# A nanobody on the helical face of a UspA domain

The surface this nanobody covers on its target, a UspA domain protein from Actinomycetota, is built mainly from two helices and the C-terminal tail. It mixes small hydrophobic side chains with charged and polar ones.

Target: MSIVLGYDESPGAQRALAQAVDIARLLGETLVVVYADEPPSRMGEEFTAHTEALAERGRHALSDATAIAQAAGVSVKVELVSERPAQALLDVADRCDARLIVVGTYGESPLRSAILGSTPHKLLHWSSRPVLCVPPPAQEPG

Starting nanobody: QVQLVESGGGLVQAGGSLRLSCAASGSIVSTYNMGWYRQAPGKQRELVAAILTNGSTAYADSVKGRFTLSRDNAKNTVYLQMNSLKPEDTAVYYCNVVASRGYWGQGTQVTVSS

Folding the sequences together gives this model.
């Protein structure tokens, strides 16, 4: 079985990566890192340039995540998917029979842990698999 | 906006040591997974070492055991201690948040002579 991680450049996704690496290592399971980005709705040269830039960012981010997972002793696979993040995660999780889907939340919103982003919200409604939402840093008793 | 300044590079003989520093703005070092990257002439930039938000470190196989990454959250700085340097380590070294979108400093040149 595998641990599926929704990943991008956001602070929330970076915190999710740290947790997903730890969980995959503890369980001895493969980490599947998914970079998903909805295709642009605009057409023409702007669409082509935007698509190429997004693919380049995805390849870069996945290369970094791969290097980190391998260095931590975790078996890793990567997926660059041109699709909305929640749908991509559901599809990949079904294909690899995932034990768990790991995602971040909106990390820099003023309405921190009380508001889920669209990806975790959709996963909680449509996933038949456990979903781990990694919150912003905890606010300890002060 | 992320601002990162690399320093500490130089010319050193094989077997020598250098310590690189990366001073960052704000609370970036405590908030993000941080990485050191290097780019040798004619090669792509590659991740060399990373320190994750939970404190775990990861190293490329080519440097494991020789390089040590650490961070000082109070100074918002990460360090890369490079020991037992080899000519193959010659590169421009960059510090950045992991999976950064497009901002890279000038880096710091490390040259290891045989």
């Amino acid at each position: 079985m595998s641990i599926v991680l929704g990943y991008d450049e956001s602070p929330g996704a970076q915190r999710a990566l740290a947790q997903a690496v730890d969980i995959a290592r503890l369980l001895g399971e493969t980490l599947v890192v998914v970079y998903a980005d909805e295709p642009p709705s605009r057409m023409g040269e702007e669409f082509t340039a935007h698509t190429e830039a997004l693919a380049e960012r995805g390849r870069h981010a996945l290369s970094d995540a791969t290097a980190i997972a391998q260095a931590a002793g975790v078996s890793v696979k990567v997926e660059l998917v041109s699709e909305r993040p929640a749908q991509a995660l559901l599809d990949v999780a079904d294909r690899c029979d995932a034990r768990l889907i790991v995602v971040g939340t909106y990390g820099e919103s003023p309405l921190r842990s009380a508001i889920l982003g669209s990806t975790p919200h959709k996963l909680l409604h449509w996933s038949s698999r456990p979903v781990l939402c990694v919150p912003p840093p905890a606010q300890e008793p002060g | 906006q992320v601002q990162l300044v690399e320093s500490g590079g130089g010319l050193v003989q094989a077997g020598g040591s250098l310590r690189l520093s990366c001073a960052a703005s704000g609370s970036i070092v405590s908030t993000y997974n941080m990485g050191w990257y290097r780019q040798a002439p004619g090669k792509q930039r590659e991740l060399v070492a990373a320190i994750l938000t939970n404190g775990s470190t990861a190293y490329a196989d080519s440097v494991k055991g020789r390089f040590t990454l650490s961070r000082d959250n109070a100074k918002n700085t990460v360090y890369l201690q490079m020991n037992s340097l080899k000519p193959e380590d010659t590169a421009v070294y960059y510090c950045n948040v992991v999976a950064s979108r497009g901002y890279w400093g000038q880096g710091t040149q490390v040259t290891v002579s045989s």

Structures and outcomes alike are computed rather than measured, with each change judged by how a prediction model rates the interface. Each round is compared with the template, the best design so far, and its mutations are kept only if it does better. Nanobody numbering is sequential.

## Round 1: Ala99Gly/Ser100Arg

This CDR3 pair is computed to be unfavorable. In the template, Ala99 rests against target Tyr7 and Ala61 and hydrogen-bonds through its backbone to Asp64, while Ser100 grazes target His60. The variant cannot be placed reliably, perhaps because glycine loosens the loop or arginine crowds it.

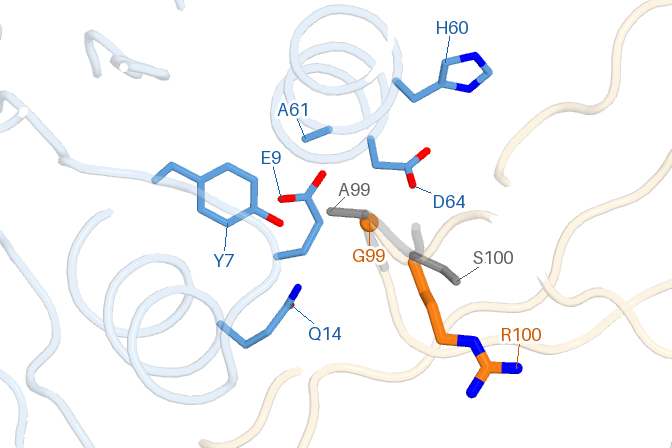
Ala99Gly/Ser100Arg near target Tyr7, His60, Ala61 and Asp64, with old side chains gray, new ones orange and target residues blue. In every panel, a dashed line is a polar contact in that particular model; a bond that most other predictions lack is treated as absent in the text.

## Round 2: Asn54Arg/Ser100Tyr

The predicted effect is strongly negative. Asn54 in CDR2 hydrogen-bonds to target Asp22, and although arginine could in principle pair with that carboxylate, no dependable pose emerges. Either new side chain may be too large.

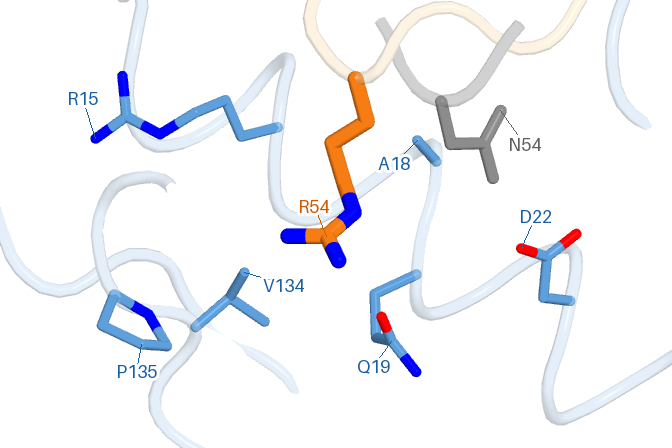
Asn54Arg near target Ala18, Gln19 and Asp22.

## Round 3: Thr53Asn/Tyr59Gly

The variant underperforms in silico, and its position is uncertain. In CDR2, Thr53 only brushes target Arg15 and Ala18, and Tyr59 target Ala71. Such light contacts hardly explain the loss; glycine might destabilize the nanobody's own strand.

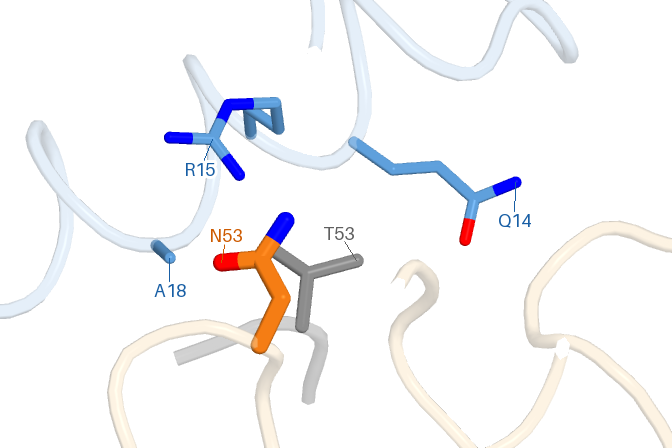
Thr53Asn near target Gln14, Arg15 and Ala18.

## Round 4: Asn33Gly/Arg101Met

These mutations are predicted to weaken binding sharply. Asn33 in CDR1 packs and hydrogen-bonds with target Gln14, and Arg101 in CDR3 lies against target Glu9 and the like-charged Arg57. Both polar side chains go, and the model finds no convincing arrangement.

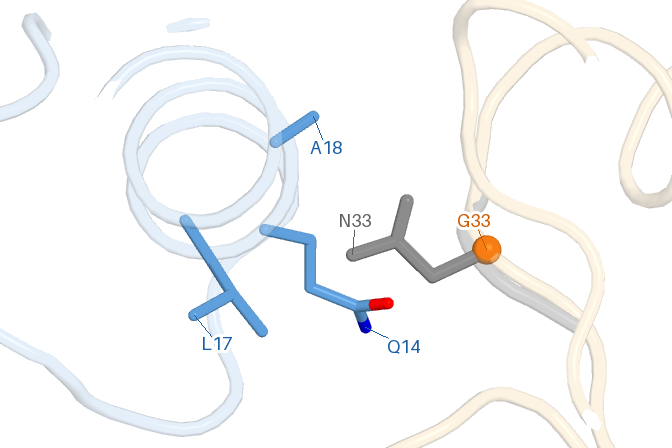
Asn33Gly, laid onto the template's pose, near target Gln14, Leu17 and Ala18.

## Round 5: Leu52Asn/Ala58Trp

This CDR2 pair is computed to be highly unfavorable, with no trustworthy pose. Leu52 covers target Ala18 and Ile68, and Ala58 meets target Ile68 and Ala71. That hydrophobic patch probably suits neither a polar amide nor a bulky indole.

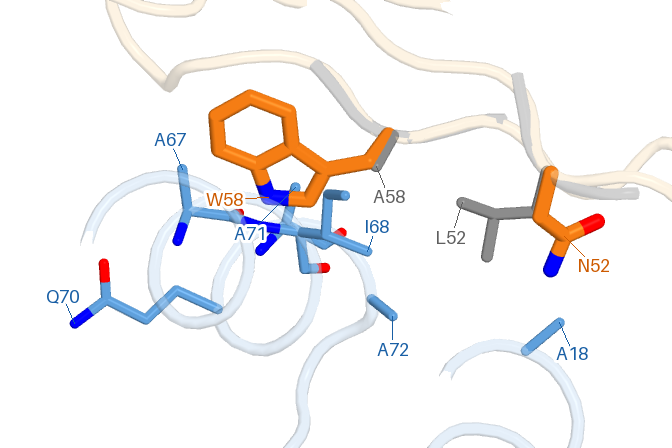
Leu52Asn/Ala58Trp, laid onto the template's pose, near target Ala18, Ile68 and Ala71.

## Round 6: Ser30Asn/Asn54Ser

The predicted effect is positive, and this becomes the template. Ser54 keeps the hydrogen bond to target Asp22 with a shorter side chain, while CDR1 position 30 makes no lasting contact before or after. Nanobody Asn33 gains a hydrogen bond to target Gln14, suggesting a subtle reseating that either mutation could cause.

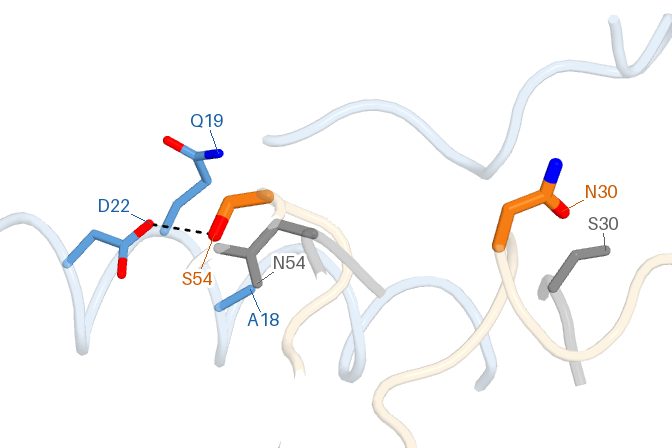
Ser30Asn/Asn54Ser with target Ala18, Gln19 and Asp22.

## Round 7: Ser54Arg/Arg101Pro

In silico, this variant underperforms badly and has no settled pose. It gives up the Ser54 hydrogen bond to target Asp22 and the salt bridge Arg101 now makes with target Glu9. Arginine at 54 again accompanies a large loss, though proline may also distort CDR3.

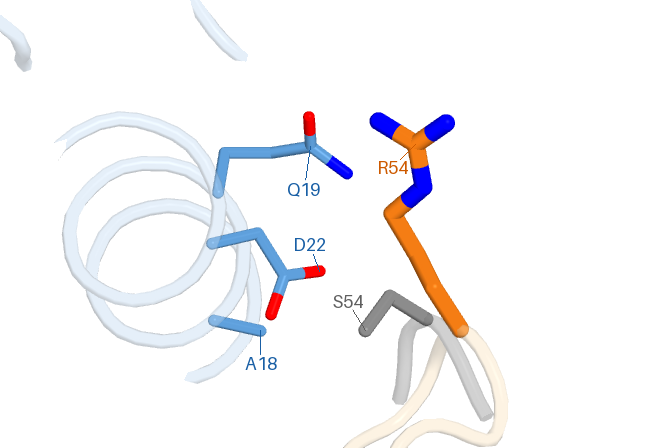
Ser54Arg, laid onto the template's pose, near target Ala18, Gln19 and Asp22.

## Round 8: Ala58Tyr/Ser100Ala

Binding is predicted to weaken. Tyr58 keeps alanine's contacts with target Ala71 and Ala72, reaches Val21 and Arg25, and hydrogen-bonds to Asp22. But position 100 loses its backbone hydrogen bond to target His60, and nanobody Arg101 stops packing against target Glu9. The gains in CDR2 may come at the expense of CDR3.

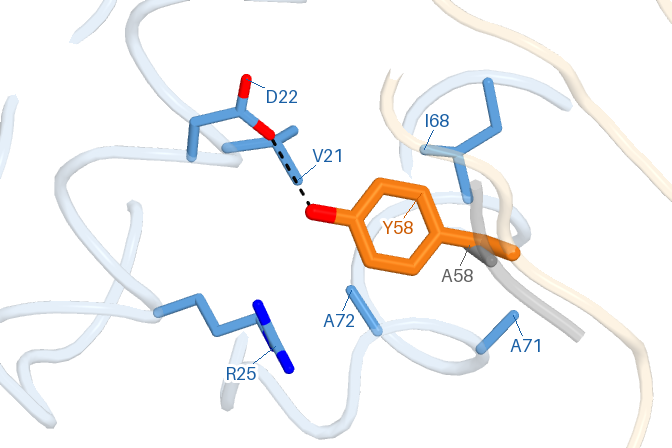
Ala58Tyr among target Val21, Asp22, Arg25, Ala71 and Ala72.

## Round 9: Thr31Trp/Ser56Val

The predicted effect is markedly negative. Trp31 in CDR1 extends threonine's contact with target Pro137 to Glu140 and Pro141, but Val56 in CDR2 merely leans on target Asp22, where serine made a hydrogen bond. Nanobody Tyr32 and Asn33 also lose interactions with target Gln14, as does Thr53 with target Arg15. Extra packing on the tail seems poor compensation.

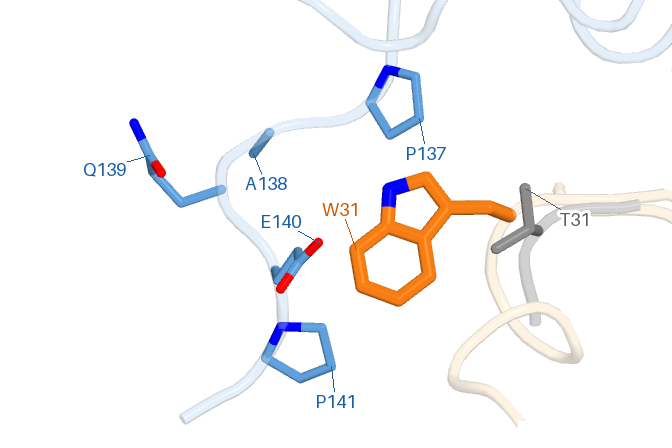
Thr31Trp beside target Pro137, Glu140 and Pro141.

## Round 10: Leu52Phe/Thr53Val

The pair is computed to be very unfavorable, and the pose becomes unreliable. Leu52 fits among target Ala18, Val21 and Ile68, with Thr53 against target Arg15. Phenylalanine keeps the hydrophobic character, so shape may matter here, although the hydroxyl at 53 is lost too.

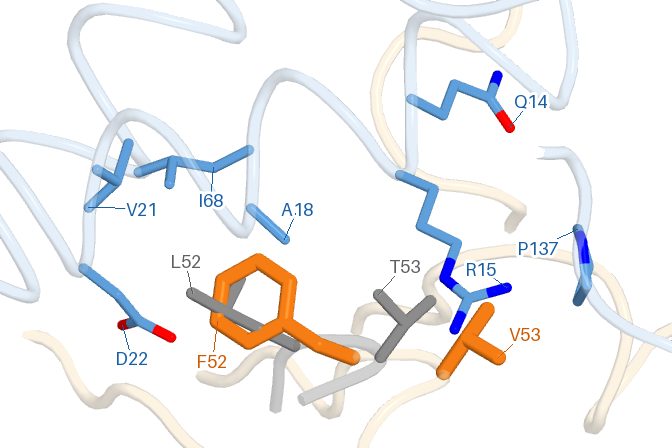
Leu52Phe/Thr53Val near target Arg15, Ala18, Val21 and Ile68.

## Round 11: Ala50Arg/Tyr59Met

A steep drop in binding is predicted, with no credible placement. Ala50 in CDR2 sits against target Ile68, where a long, charged side chain would probably be hard to bury. Tyr59 only skims target Ala71, but its replacement may contribute.

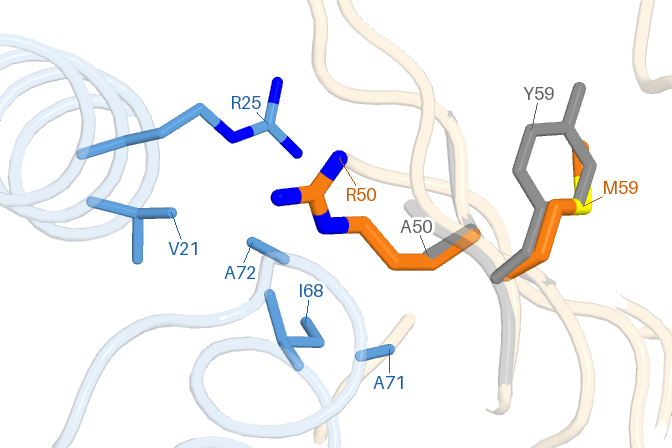
Ala50Arg/Tyr59Met, laid onto the template's pose, near target Ile68 and Ala71.

## Round 12: Thr53Tyr/Arg101Ser

This variant outperforms the template in silico and replaces it. Tyr53 keeps the contact with target Arg15, adds Ala18 and hydrogen-bonds to Gln19, using both ring and hydroxyl. Ser101 has no steady contact, so the salt bridge to target Glu9 goes, along with possible repulsion from target Arg57. In CDR1, Thr31 gains a backbone hydrogen bond to target Arg15, while Tyr32 leaves target Pro11 and Gln14, and Asn33 loses its backbone bond to Gln14.

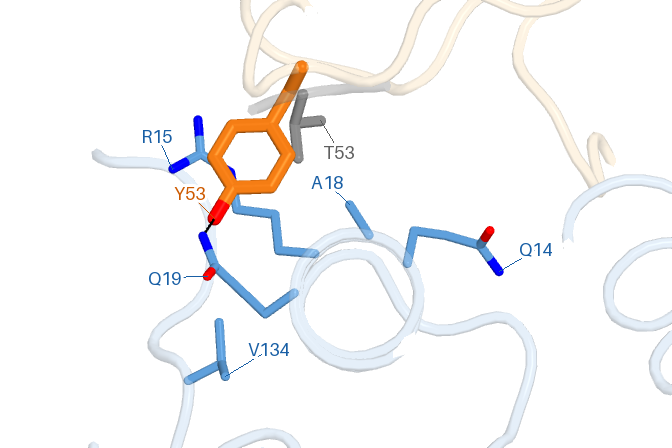
Thr53Tyr beside target Arg15, Ala18 and Gln19.

## Round 13: Thr31Gln/Val98Gly

The change is predicted to strengthen binding and is carried forward. Gln31 retains the backbone hydrogen bond to target Arg15 and trades packing on Pro137 for a hydrogen bond to the Ala138 backbone. In CDR3, Gly98 gives up valine's contact with target Ile68 and just grazes Gln14. Ser100 takes over from Ala99 in bonding to target Asp64, using backbone and side chain, and nanobody Ser56 gains a bond to target Arg25. Glycine may let the loop settle differently.

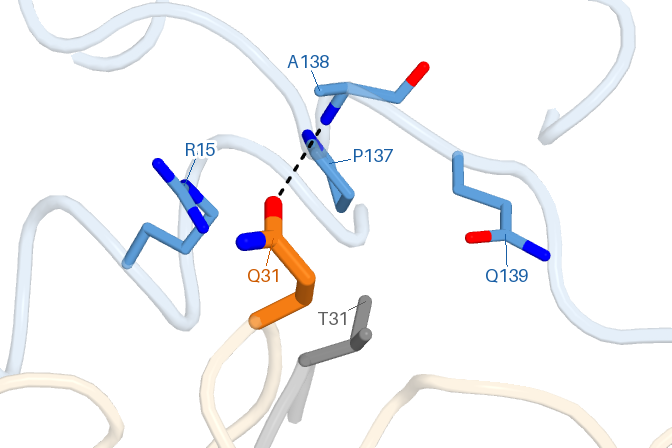
Thr31Gln near target Arg15, Pro137 and Ala138.

## Round 14: Ala58Trp/Tyr59Arg

The computed result is strongly unfavorable, with no clear pose. Ala58 nestles against target Ala71 and Ala72, and Tyr59 now makes a backbone-to-backbone hydrogen bond with Ala71. So close an approach probably leaves little room for tryptophan, though arginine may share the blame.

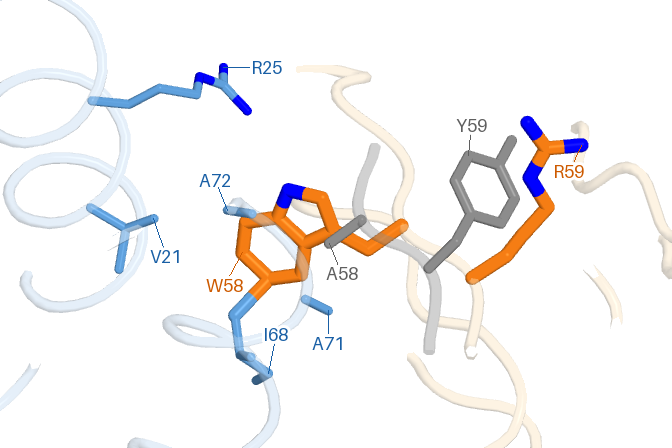
Ala58Trp/Tyr59Arg near target Arg25, Ala71 and Ala72.

## Round 15: Tyr32Val/Ser56Lys

Predicted binding weakens greatly, and the variant cannot be positioned with confidence. Tyr32 lies on target Pro137 and Pro141 and hydrogen-bonds to the Gln139 backbone, which valine's side chain cannot do. Ser56 bridges target Asp22 and Arg25, where lysine might suit the acid but repel the arginine.

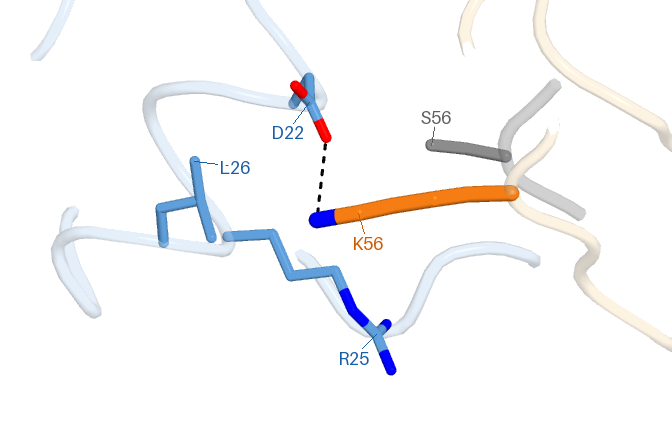
Ser56Lys near target Asp22, Arg25 and Leu26.

## Round 16: Tyr53Thr/Gly98Ile

Here the predicted effect is heavily negative. Thr53 keeps only target Arg15, losing Ala18 and Gln19. Ile98 packs against target Asp64 and Ile68 and makes a backbone hydrogen bond to Gln14, and Ala99 regains its bond to target Asp64. However, the pose shifts, and nanobody Gln31, Tyr32 and Ser56 lose their interactions with target Arg15, Pro137 and Arg25, respectively. Filling space at 98 may lever the other loops away.

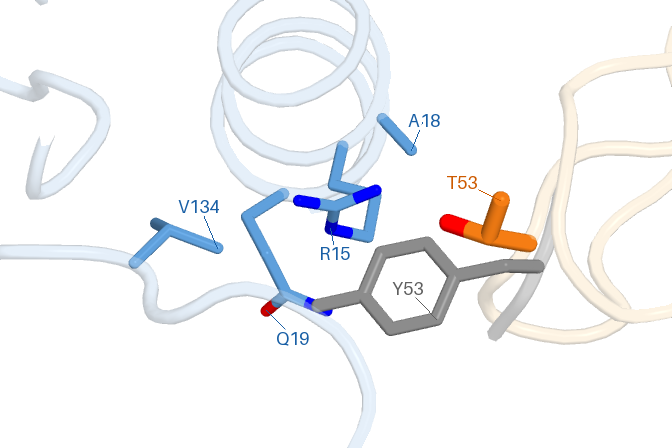
Tyr53Thr near target Arg15, Ala18 and Gln19.

## Round 17: Ser56Asp/Ser101Asp

The variant underperforms by a wide margin in silico, without a reliable pose. Ser56 bonds to target Asp22 and Arg25, and Ser101 now touches target Glu9 and hydrogen-bonds to its backbone. Each aspartate would sit beside a target carboxylate, making repulsion a plausible cause.

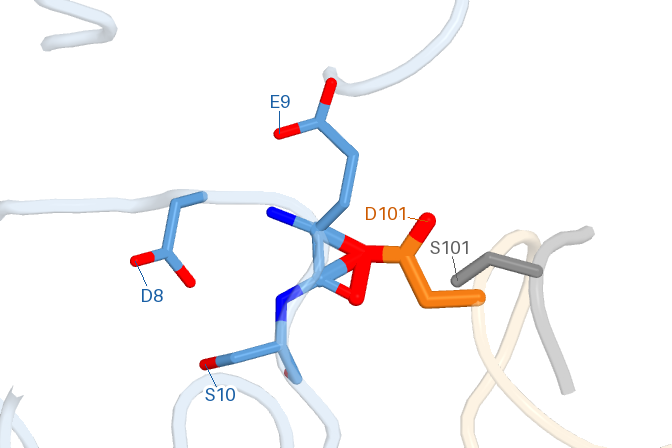
Ser101Asp near target Asp8, Glu9 and Ser10.

## The best design

The round 13 design, carrying Ser30Asn/Thr31Gln/Thr53Tyr/Asn54Ser/Val98Gly/Arg101Ser, is best overall. It far outperforms the starting nanobody in silico, and its interface is predicted with confidence.

Final nanobody: QVQLVESGGGLVQAGGSLRLSCAASGSIVNQYNMGWYRQAPGKQRELVAAILYSGSTAYADSVKGRFTLSRDNAKNTVYLQMNSLKPEDTAVYYCNVGASSGYWGQGTQVTVSS

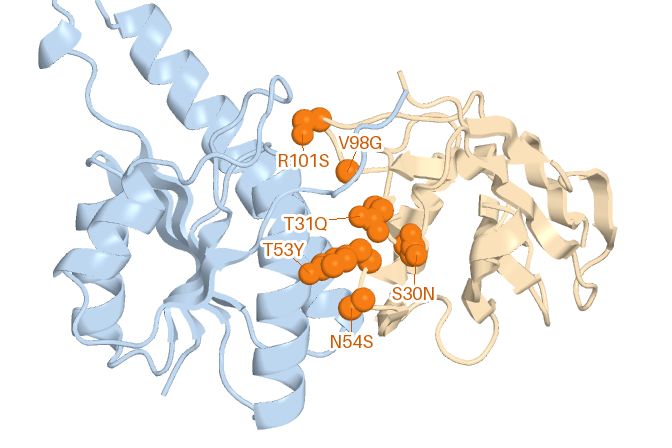
The final complex, with the target pale blue, the nanobody pale orange and side chains that differ from the start as orange spheres.

## What this target wants

Mutations always came in pairs, so single-position preferences are inferences. In CDR2, the predictions favor leucine at 52 and alanine at 50 and 58, around the hydrophobic patch of target Ala18, Val21, Ile68, Ala71 and Ala72. They favor tyrosine at 53, along target Arg15 to Gln19, and small, neutral hydroxyls at 54 and 56 for target Asp22, with Ser56 also reaching Arg25.

In CDR1, the favored Gln31 and Tyr32 hold the target's tail, while Asn33 bonds to the backbone of target Gln14. CDR3 does best with small residues from 98 to 101, presenting serines to target Asp64 and Glu9.

The predictions disfavor bulk at nanobody positions 50, 58 and 100, arginine at 54, and either charge or valine at 56. Added packing is no guarantee: Trp31, Tyr58 and Ile98 each touch more of the target, yet belong to variants that lose contacts elsewhere and are computed to bind less well.